An arginine on one helix of our target, a DUF1039 domain-containing protein from Cupriavidus respiraculi, forms salt bridges with both chains of the starting antibody Fv. Nothing here has been measured: every structure and every effect on binding is a model's prediction.

Target: MLDRDTRKLLAELAFAAAHHRLRKEVRTFLDVLDLLIEDVEDREATRAYLHFQLGELHEATACLPGCRPDLARTLSHMIALQRGSAPTARPIR

Starting design: VH: QVQLVQSGAEVKKPGSSVKVSCKASGGSFRGFGYSWVRQAPGQGLEWMGSIIPIYGTTNYAQKFQGRVTITADESTSTAYMELSSLRSEDTAVYYCARFYGLGFDHWGQGTLVTVSS VL: DIQMTQSPSSVSASVGDRVTITCRASQGIGLELNWYQQKPGKAPKLLIYAARILESGVPSRFSGSGSGTDFTLTISSLQPEDFATYYCQQFDSGWTFGQGTKVEIK

Modelled complex:
């Protein structure tokens, strides 16, 4: 098992890779997420975020039942905003 | 905590338009999505469309595309829904609803729009 | 648009009964379904989002299950205040409601 500081650094790199849309790297992190994050709630929140950044909204939503309630609500709102960003925009007054 | 207060009931003639307002108070307006849902007497709920003010994006149900216009005024924290070319079948209670998360967690009191000659 | 079909149209049950309401989507929608309760003359109230997550303040006798095309709302022990119409709503593409299921006490 990787030590705690190494796991934390790798989790931070996974978030950075997702933010920069590095698809292959995010896939690799998803594959090994169980090795990086022991806490189930943190792991599912991370999995949801990684899927969200890849545009995989079904997969992100599937993670939400395992998240802490407050974080599930925040992640679900991010997902909802992404789904509601439909093709027609109107001016905001 | 947050309250959505809608404009009052309206009686309209066929062929006219109606514009219903929905003022949000007790919270941020810009960070949420707003949807319009109607319910004809004795019938179920029917989603009409939504707006996300921070992105300026709208999404309309295909049934209402071309007849409905949803707008928002951030300075007054108010969302609007305008439905044109009214028919008797448009008689319904019109709700605004906020979404924070994946569901509509706060609803306005509803606005009855009656379309009759 | 994705069509949502609820069954039954209505159910008559006694206080304390287990009530099950189903919702079927015309195509797979993952967990992207909500449940609402509506009492006469009132706006709907969100009960469950993402098929399974109980909204804050909703009694634990309400639960949701299912995925893909088939979903269930369960009231484990029906109470007098649960007399209402229940709607499912998909949010995979747009926001489409089912036709509703009326739950009558008795």
């Amino acid at each position: 098992m990787l030590d705690r500081d190494t796991r934390k650094l790798l989790a931070e790199l996974a978030f950075a890779a997702a933010h920069h849309r590095l698809r292959k790297e995010v896939r690799t992190f998803l594959d090994v997420l169980d090795l990086l994050i022991e806490d189930v709630e943190d792991r599912e929140a991370t999995r949801a975020y990684l899927h969200f950044q890849l545009g995989e909204l079904h997969e992100a939503t599937a993670c939400l039942p395992g998240c802490r309630p407050d974080l599930a609500r925040t992640l679900s709102h991010m997902i909802a905003l992404q789904r509601g960003s439909a093709p027609t925009a109107r001016p905001i007054r | 905590q947050v309250q959505l207060v809608q404009s009052g009931a309206e009686v309209k003639k066929p062929g006219s338009s109606v514009k219903v307002s929905c003022k949000a108070s007790g919270g941020s307006f810009r960070g949420f999505g707003y949807s319009w849902v109607r319910q004809a007497p004795g019938q179920g709920l029917e989603w009409m469309g939504s707006i996300i003010p921070i992105y300026g994006t709208t999404n309309y149900a295909q049934k209402f595309q071309g007849r409905v216009t949803i707008t928002a005024d951030e300075s007054t924290s108010t969302a609007y829904m305008e439905l044109s070319s009214l028919r008797s079948e448009d008689t319904a209670v019109y709700y605004c609803a906020r979404f924070y998360g994946l569901g509509f967690d706060h609803w306005g009191q509803g606005t009855l729009v009656t379309v009759s000659s | 648009d994705i069509q949502m079909t609820q069954s039954p149209s209505s159910v008559s049950a006694s206080v304390g009964d287990r009530v099950t309401i189903t919702c079927r989507a015309s195509q797979g929608i993952g967990l992207e379904l909500n449940w609402y309760q509506q009492k006469p003359g009132k706006a709907p109230k969100l009960l469950i989002y993402a098929a399974r997550i109980l909204e804050s303040g909703v009694p634990s006798r309400f639960s949701g299950s299912g995925s893909g095309t088939d979903f269930t709302l369960t009231i484990s022990s029906l109470q007098p205040e649960d007399f209402a119409t229940y709607y499912c709503q998909q949010f995979d593409s747009g926001w489409t409601f089912g036709q509703g299921t009326k739950v009558e006490i008795k």

That arginine is Arg73. Antibody residues are marked heavy or light, and unmarked residues are the target's. Numbering runs sequentially along each chain.

Problem: Heavy Gly101Leu replaces a CDR-H3 glycine that makes a backbone hydrogen bond to His77. Is this variant worth pursuing for binding?

Solution: No, it is predicted to bind worse. No reliable pose emerges, but leucine may be too large for this spot.

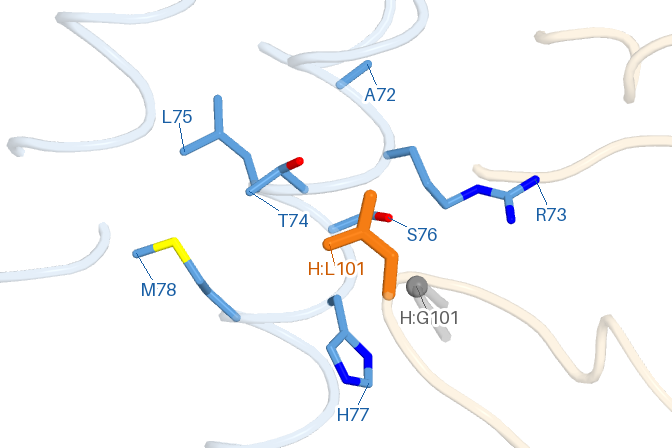
Heavy Gly101Leu laid onto the earlier pose, with the old residue gray, the new one orange and target residues, including Arg73, Ser76 and His77, blue. Only one of the repeated predictions is pictured each time, with dashes for its possible hydrogen bonds; only those that persist from model to model count as bonds in the text.

Problem: Heavy Tyr55Lys changes a CDR-H2 ring that rests on Leu81. Should we consider it a downgrade from the best design so far?

Solution: No, a predicted upgrade, and we keep it. The lysine only grazes Leu81, but the pose shifts: light Phe91 gains a backbone hydrogen bond to Arg83, while heavy Gly101 loses its bond to His77. The benefit may come from this repositioning.

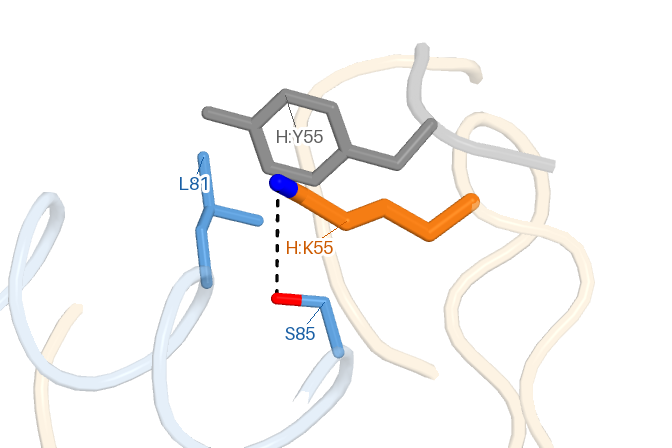
Heavy Tyr55Lys beside Leu81 and Ser85.

Problem: Heavy Leu102, in CDR-H3, nestles against Thr61, Ser76, Ile79 and Ala80. What verdict would you give heavy Leu102Gln?

Solution: Unfavourable; predicted binding falls sharply. The model cannot place it confidently, and a polar amide probably suits this largely nonpolar patch poorly.

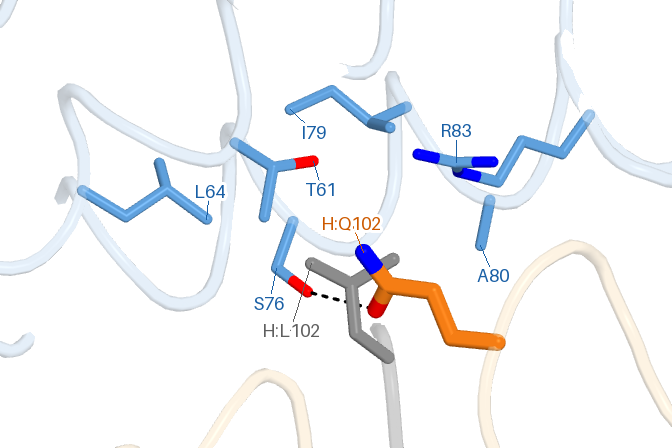
Heavy Leu102Gln among Thr61, Ser76, Ile79 and Ala80.

Problem: Heavy Phe32Tyr adds a hydroxyl to a CDR-H1 ring with no lasting target contact. Is it worth pursuing?

Solution: No, it is expected to bind far worse, and its pose is uncertain. The contacts do not explain this; perhaps the hydroxyl disturbs the loop's own packing.

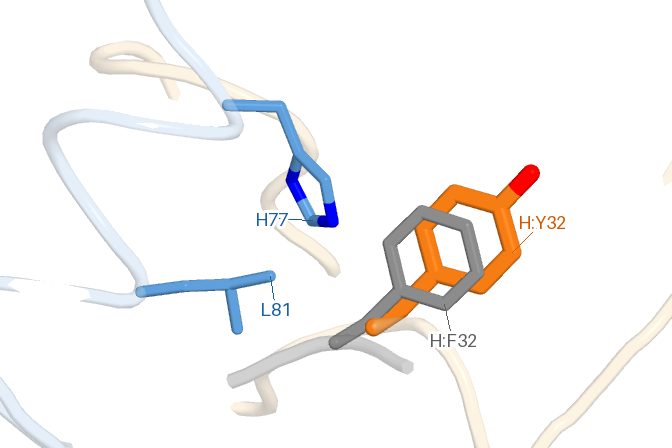
Heavy Phe32Tyr with His77 and Leu81.

Problem: Light Arg52, in CDR-L2, leans on Pro65. Should light Arg52Trp count as a downgrade?

Solution: Yes, a large one in the prediction, with no dependable pose. A rigid indole may not fit where a flexible arginine can.

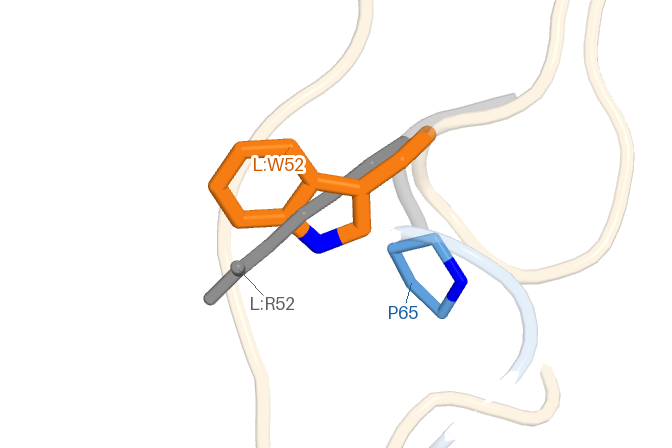
Light Arg52Trp beside Pro65.

Problem: Heavy Leu102Met returns us to the leucine against Thr61, Ser76, Ile79 and Ala80. What is your verdict?

Solution: Unfavourable; computed binding goes down, though less than with glutamine. The pose is unresolved, but methionine is also nonpolar, so leucine's branched shape seems to matter too.

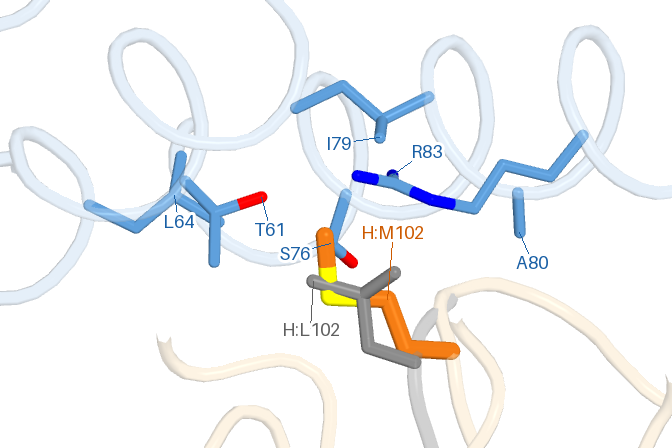
Heavy Leu102Met among Thr61, Ser76, Ile79 and Ala80.

Problem: Light Phe91, in CDR-L3, lies against Thr61 and makes a backbone hydrogen bond to Arg83. Is light Phe91Lys worth taking further?

Solution: No, modelled binding is far worse, and no trustworthy pose appears. Losing the ring and bringing a positive charge near Arg83 could both hurt.

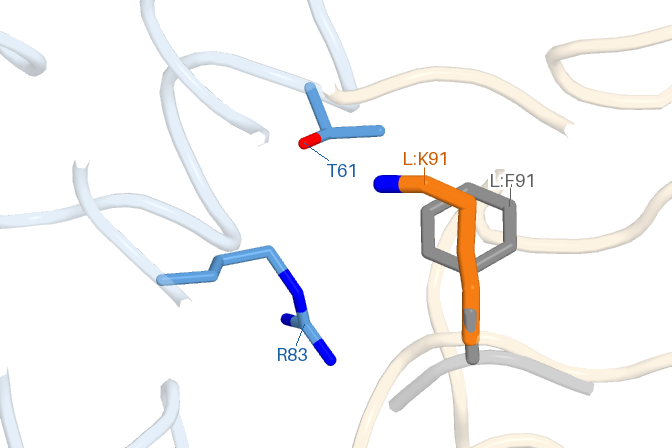
Light Phe91Lys laid onto the earlier pose, near Thr61 and Arg83.

Problem: Heavy Gly101 now only brushes Ser76, His77 and Ala80. Would heavy Gly101Val be a step down?

Solution: No, essentially a lateral move in predicted binding, so glycine stays. Valine settles against Arg73 as heavy Tyr100 loses its packing there. Heavy Ile52 gains contact with Leu81, and heavy Asn59 a hydrogen bond to the Gly84 backbone. Gains and losses seem to cancel, and valine apparently fits where the longer leucine did not.

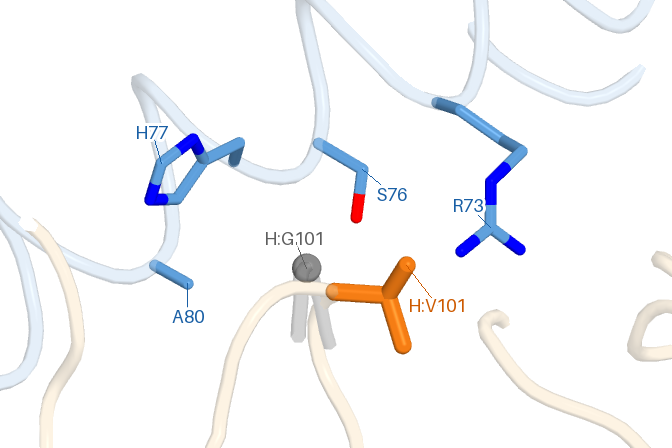
Heavy Gly101Val with Arg73, Ser76, His77 and Ala80.

Problem: Light Tyr49, a framework residue, skims Ala72, Arg73 and Ser76. How would you judge light Tyr49Asn?

Solution: Unfavourable; predicted binding drops steeply, leaving no clear pose. Despite its faint contacts, the ring may fill space or brace nearby loops as asparagine cannot.

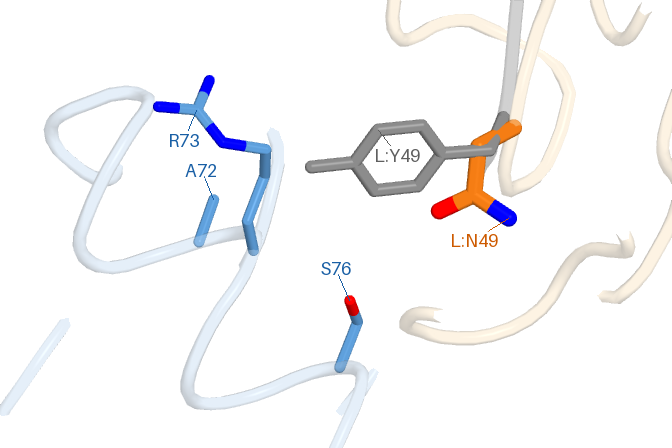
Light Tyr49Asn near Ala72, Arg73 and Ser76.

Problem: Heavy Thr57, in CDR-H2, just reaches Gly84 and Ser85. Is heavy Thr57Tyr worth pursuing?

Solution: No, it is predicted to bind much worse. Without a reliable pose, we can only suspect that the ring crowds this stretch of the target.

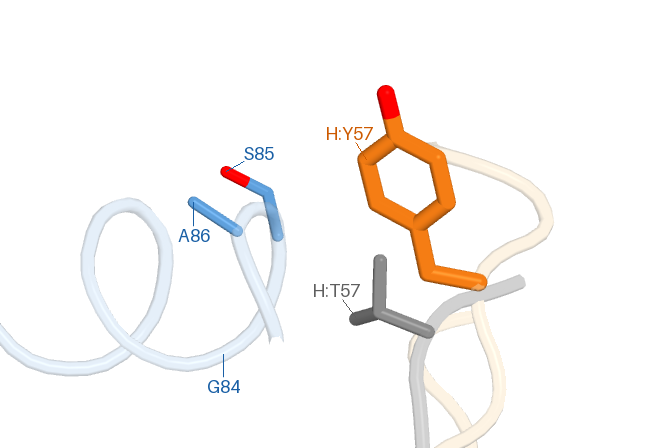
Heavy Thr57Tyr beside Gly84, Ser85 and Ala86.

Problem: Heavy Leu102Pro puts proline in place of the leucine touching Thr61, Ser76, Ile79 and Ala80. Should we call it a downgrade?

Solution: Yes, a severe one by the model, which settles on no pose. Proline has less reach and restricts the backbone, so it may both uncover the patch and bend CDR-H3.

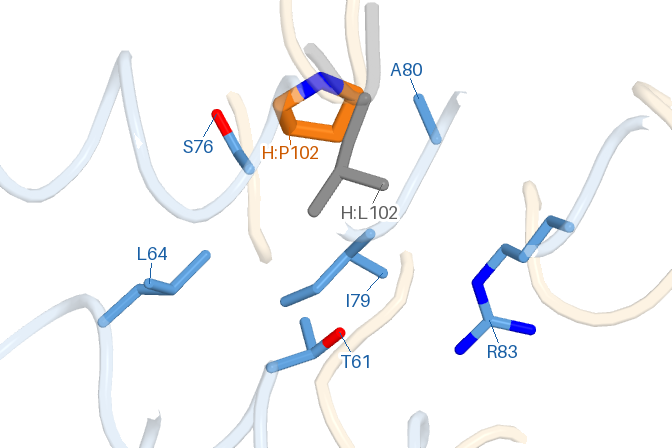
Heavy Leu102Pro among Thr61, Ser76, Ile79 and Ala80.

Problem: Light Glu32, in CDR-L1, hydrogen-bonds to His58, presses against it and Thr61, and forms a salt bridge with Arg83. What verdict does light Glu32Tyr get?

Solution: Unfavourable; computed binding is far weaker and the placement doubtful. Tyrosine cannot supply the salt bridge, and its bulk probably adds to the cost.

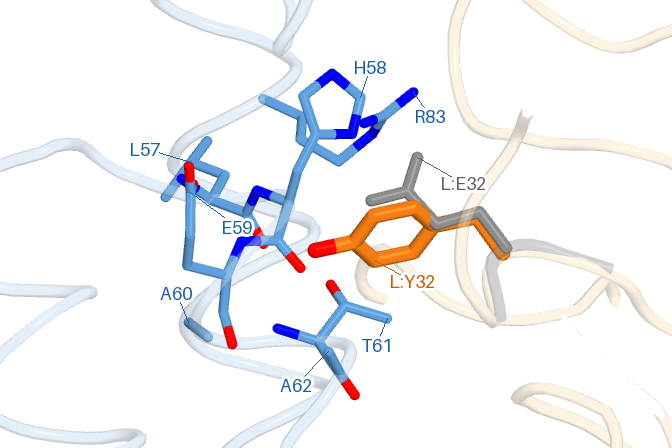
Light Glu32Tyr laid onto the earlier pose, near His58, Thr61 and Arg83.

Problem: Heavy Phe99, in CDR-H3, has no consistent target contact in the best design so far. Is heavy Phe99Ile worth pursuing?

Solution: Yes, it is predicted to bind better, and we carry it forward. Isoleucine only grazes His77 and Ala80, but heavy Lys55 now rests on Leu81, and backbone hydrogen bonds link heavy Tyr100 to Arg73 and heavy Gly101 to His77. The smaller side chain may let the loop seat more closely.

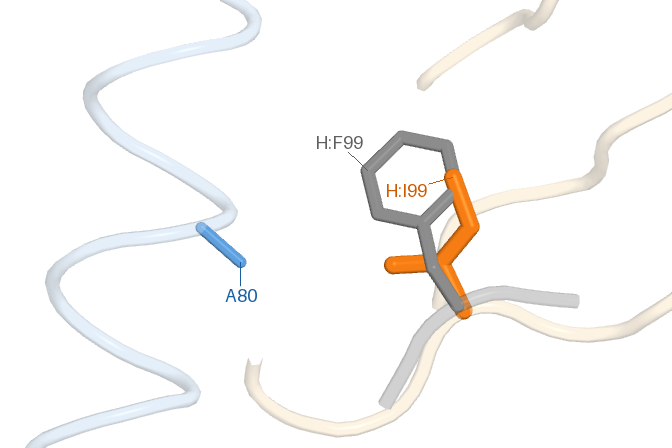
Heavy Phe99Ile near Ala80.

Problem: Heavy Gly31, in CDR-H1, makes a backbone hydrogen bond to His77. Is heavy Gly31Gln a downgrade from the best design so far?

Solution: No, a predicted upgrade, and the mutation is kept. The same bond persists and no new contact appears, so the contacts leave this gain unexplained.

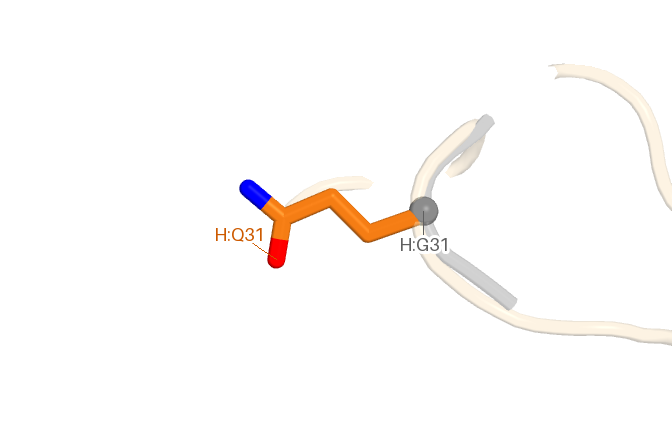
Heavy Gly31Gln, with no target residue close enough to draw.

Problem: Light Ile53, in CDR-L2, sits against Leu64 and Pro65. What verdict would you give light Ile53Phe?

Solution: Unfavourable; expected binding falls a long way, with no convincing pose. Both side chains are hydrophobic, which points to size or shape as the likely trouble.

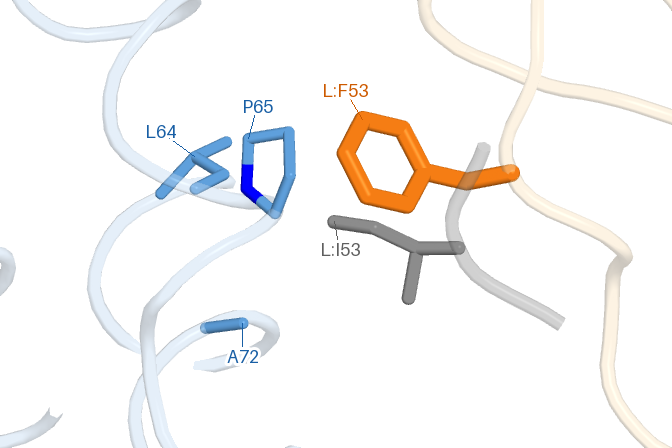
Light Ile53Phe with Leu64, Pro65 and Ala72.

Problem: Light Gly28, in CDR-L1, makes glancing contact with Arg90. Is light Gly28Pro worth following up?

Solution: Not for binding, which is predicted to be about the same, so glycine stays. Proline holds no steady contact, suggesting that this edge position contributes little.

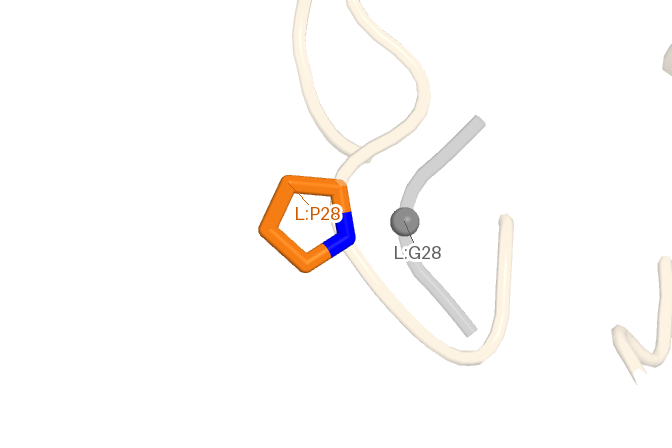
Light Gly28Pro, with no target residue near enough to show.

Problem: Light Ile53Trp replaces the isoleucine on Leu64 and Pro65 with an indole. Should we consider that a downgrade?

Solution: Yes, a large predicted one, without a secure pose. Together with the phenylalanine trial, it suggests that this surface has too little room for an aromatic ring.

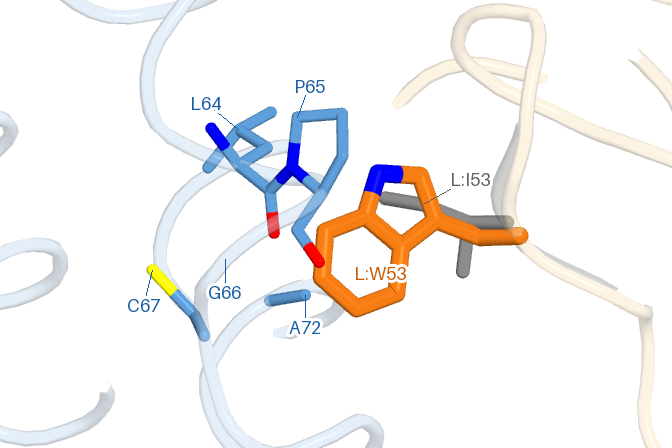
Light Ile53Trp laid onto the earlier pose, near Leu64, Pro65 and Ala72.

Problem: Light Gly94, in CDR-L3, makes a backbone hydrogen bond to Arg83. What is your verdict on light Gly94Gln?

Solution: Neutral; modelled binding is essentially flat, and we keep glycine. Glutamine loses the bond and merely brushes Arg83, so that bond may be worth little.

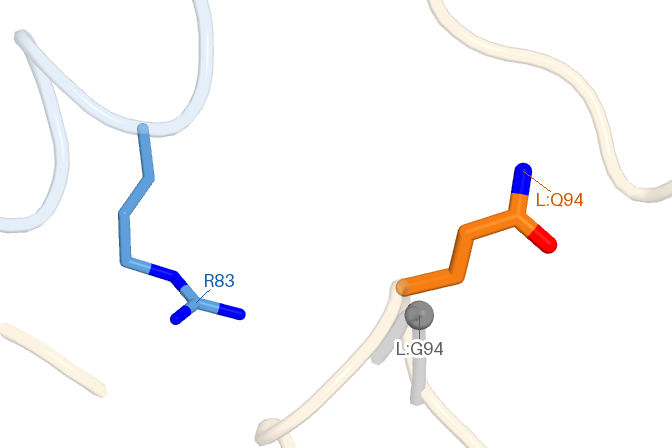
Light Gly94Gln beside Arg83.

The best design overall is heavy Gly31Gln/Tyr55Lys/Phe99Ile, with the light chain unchanged. It is predicted to bind far better than the start, although the modelled interface carries only moderate confidence.

Final design: VH: QVQLVQSGAEVKKPGSSVKVSCKASGGSFRQFGYSWVRQAPGQGLEWMGSIIPIKGTTNYAQKFQGRVTITADESTSTAYMELSSLRSEDTAVYYCARIYGLGFDHWGQGTLVTVSS VL: DIQMTQSPSSVSASVGDRVTITCRASQGIGLELNWYQQKPGKAPKLLIYAARILESGVPSRFSGSGSGTDFTLTISSLQPEDFATYYCQQFDSGWTFGQGTKVEIK

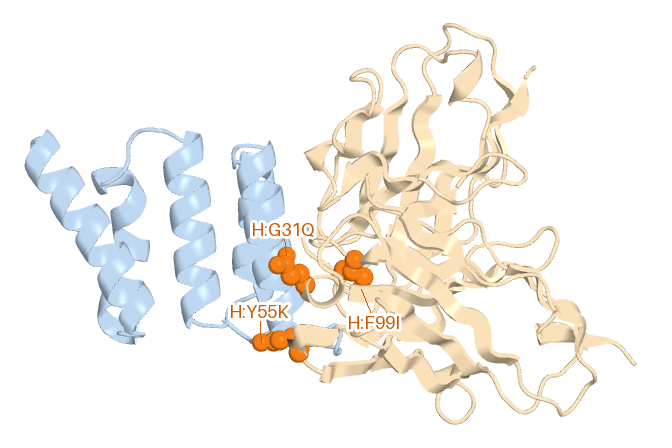
The whole final complex, with the target pale blue, the binder pale orange and the side chains that differ from the start as orange spheres.

What, then, does this target want? The predictions favour branched aliphatic side chains on its nonpolar patches: heavy Leu102 against Ser76, Ile79 and Ala80, and light Ile53 against Leu64 and Pro65. Acidic side chains meet its arginines. In the final model, light Glu55 pairs with Arg73, while light Glu32 and light Asp92 hydrogen-bond to His58 and pair with Arg90, having started out with Arg83. Of these acids, only light Glu32 was tested. The predictions also favour keeping the rings of light Tyr49, by Arg73, and light Phe91, on Thr61.

Backbone hydrogen bonds tie heavy Tyr100 to Arg73, and heavy Gln31 and heavy Gly101 to His77. The predicted gains come from glutamine at heavy 31, for unclear reasons, and from replacing rings with lysine at heavy 55 and isoleucine at heavy 99, which seems to help other residues make contact.

The predictions argue against new aromatic bulk at heavy 57 or at light 32, 52 and 53, against leucine at heavy 101, and against a polar, unbranched or backbone-restricting substitute for heavy Leu102. They also favour leaving heavy Phe32 alone: even a residue with no steady target contact can be costly to change.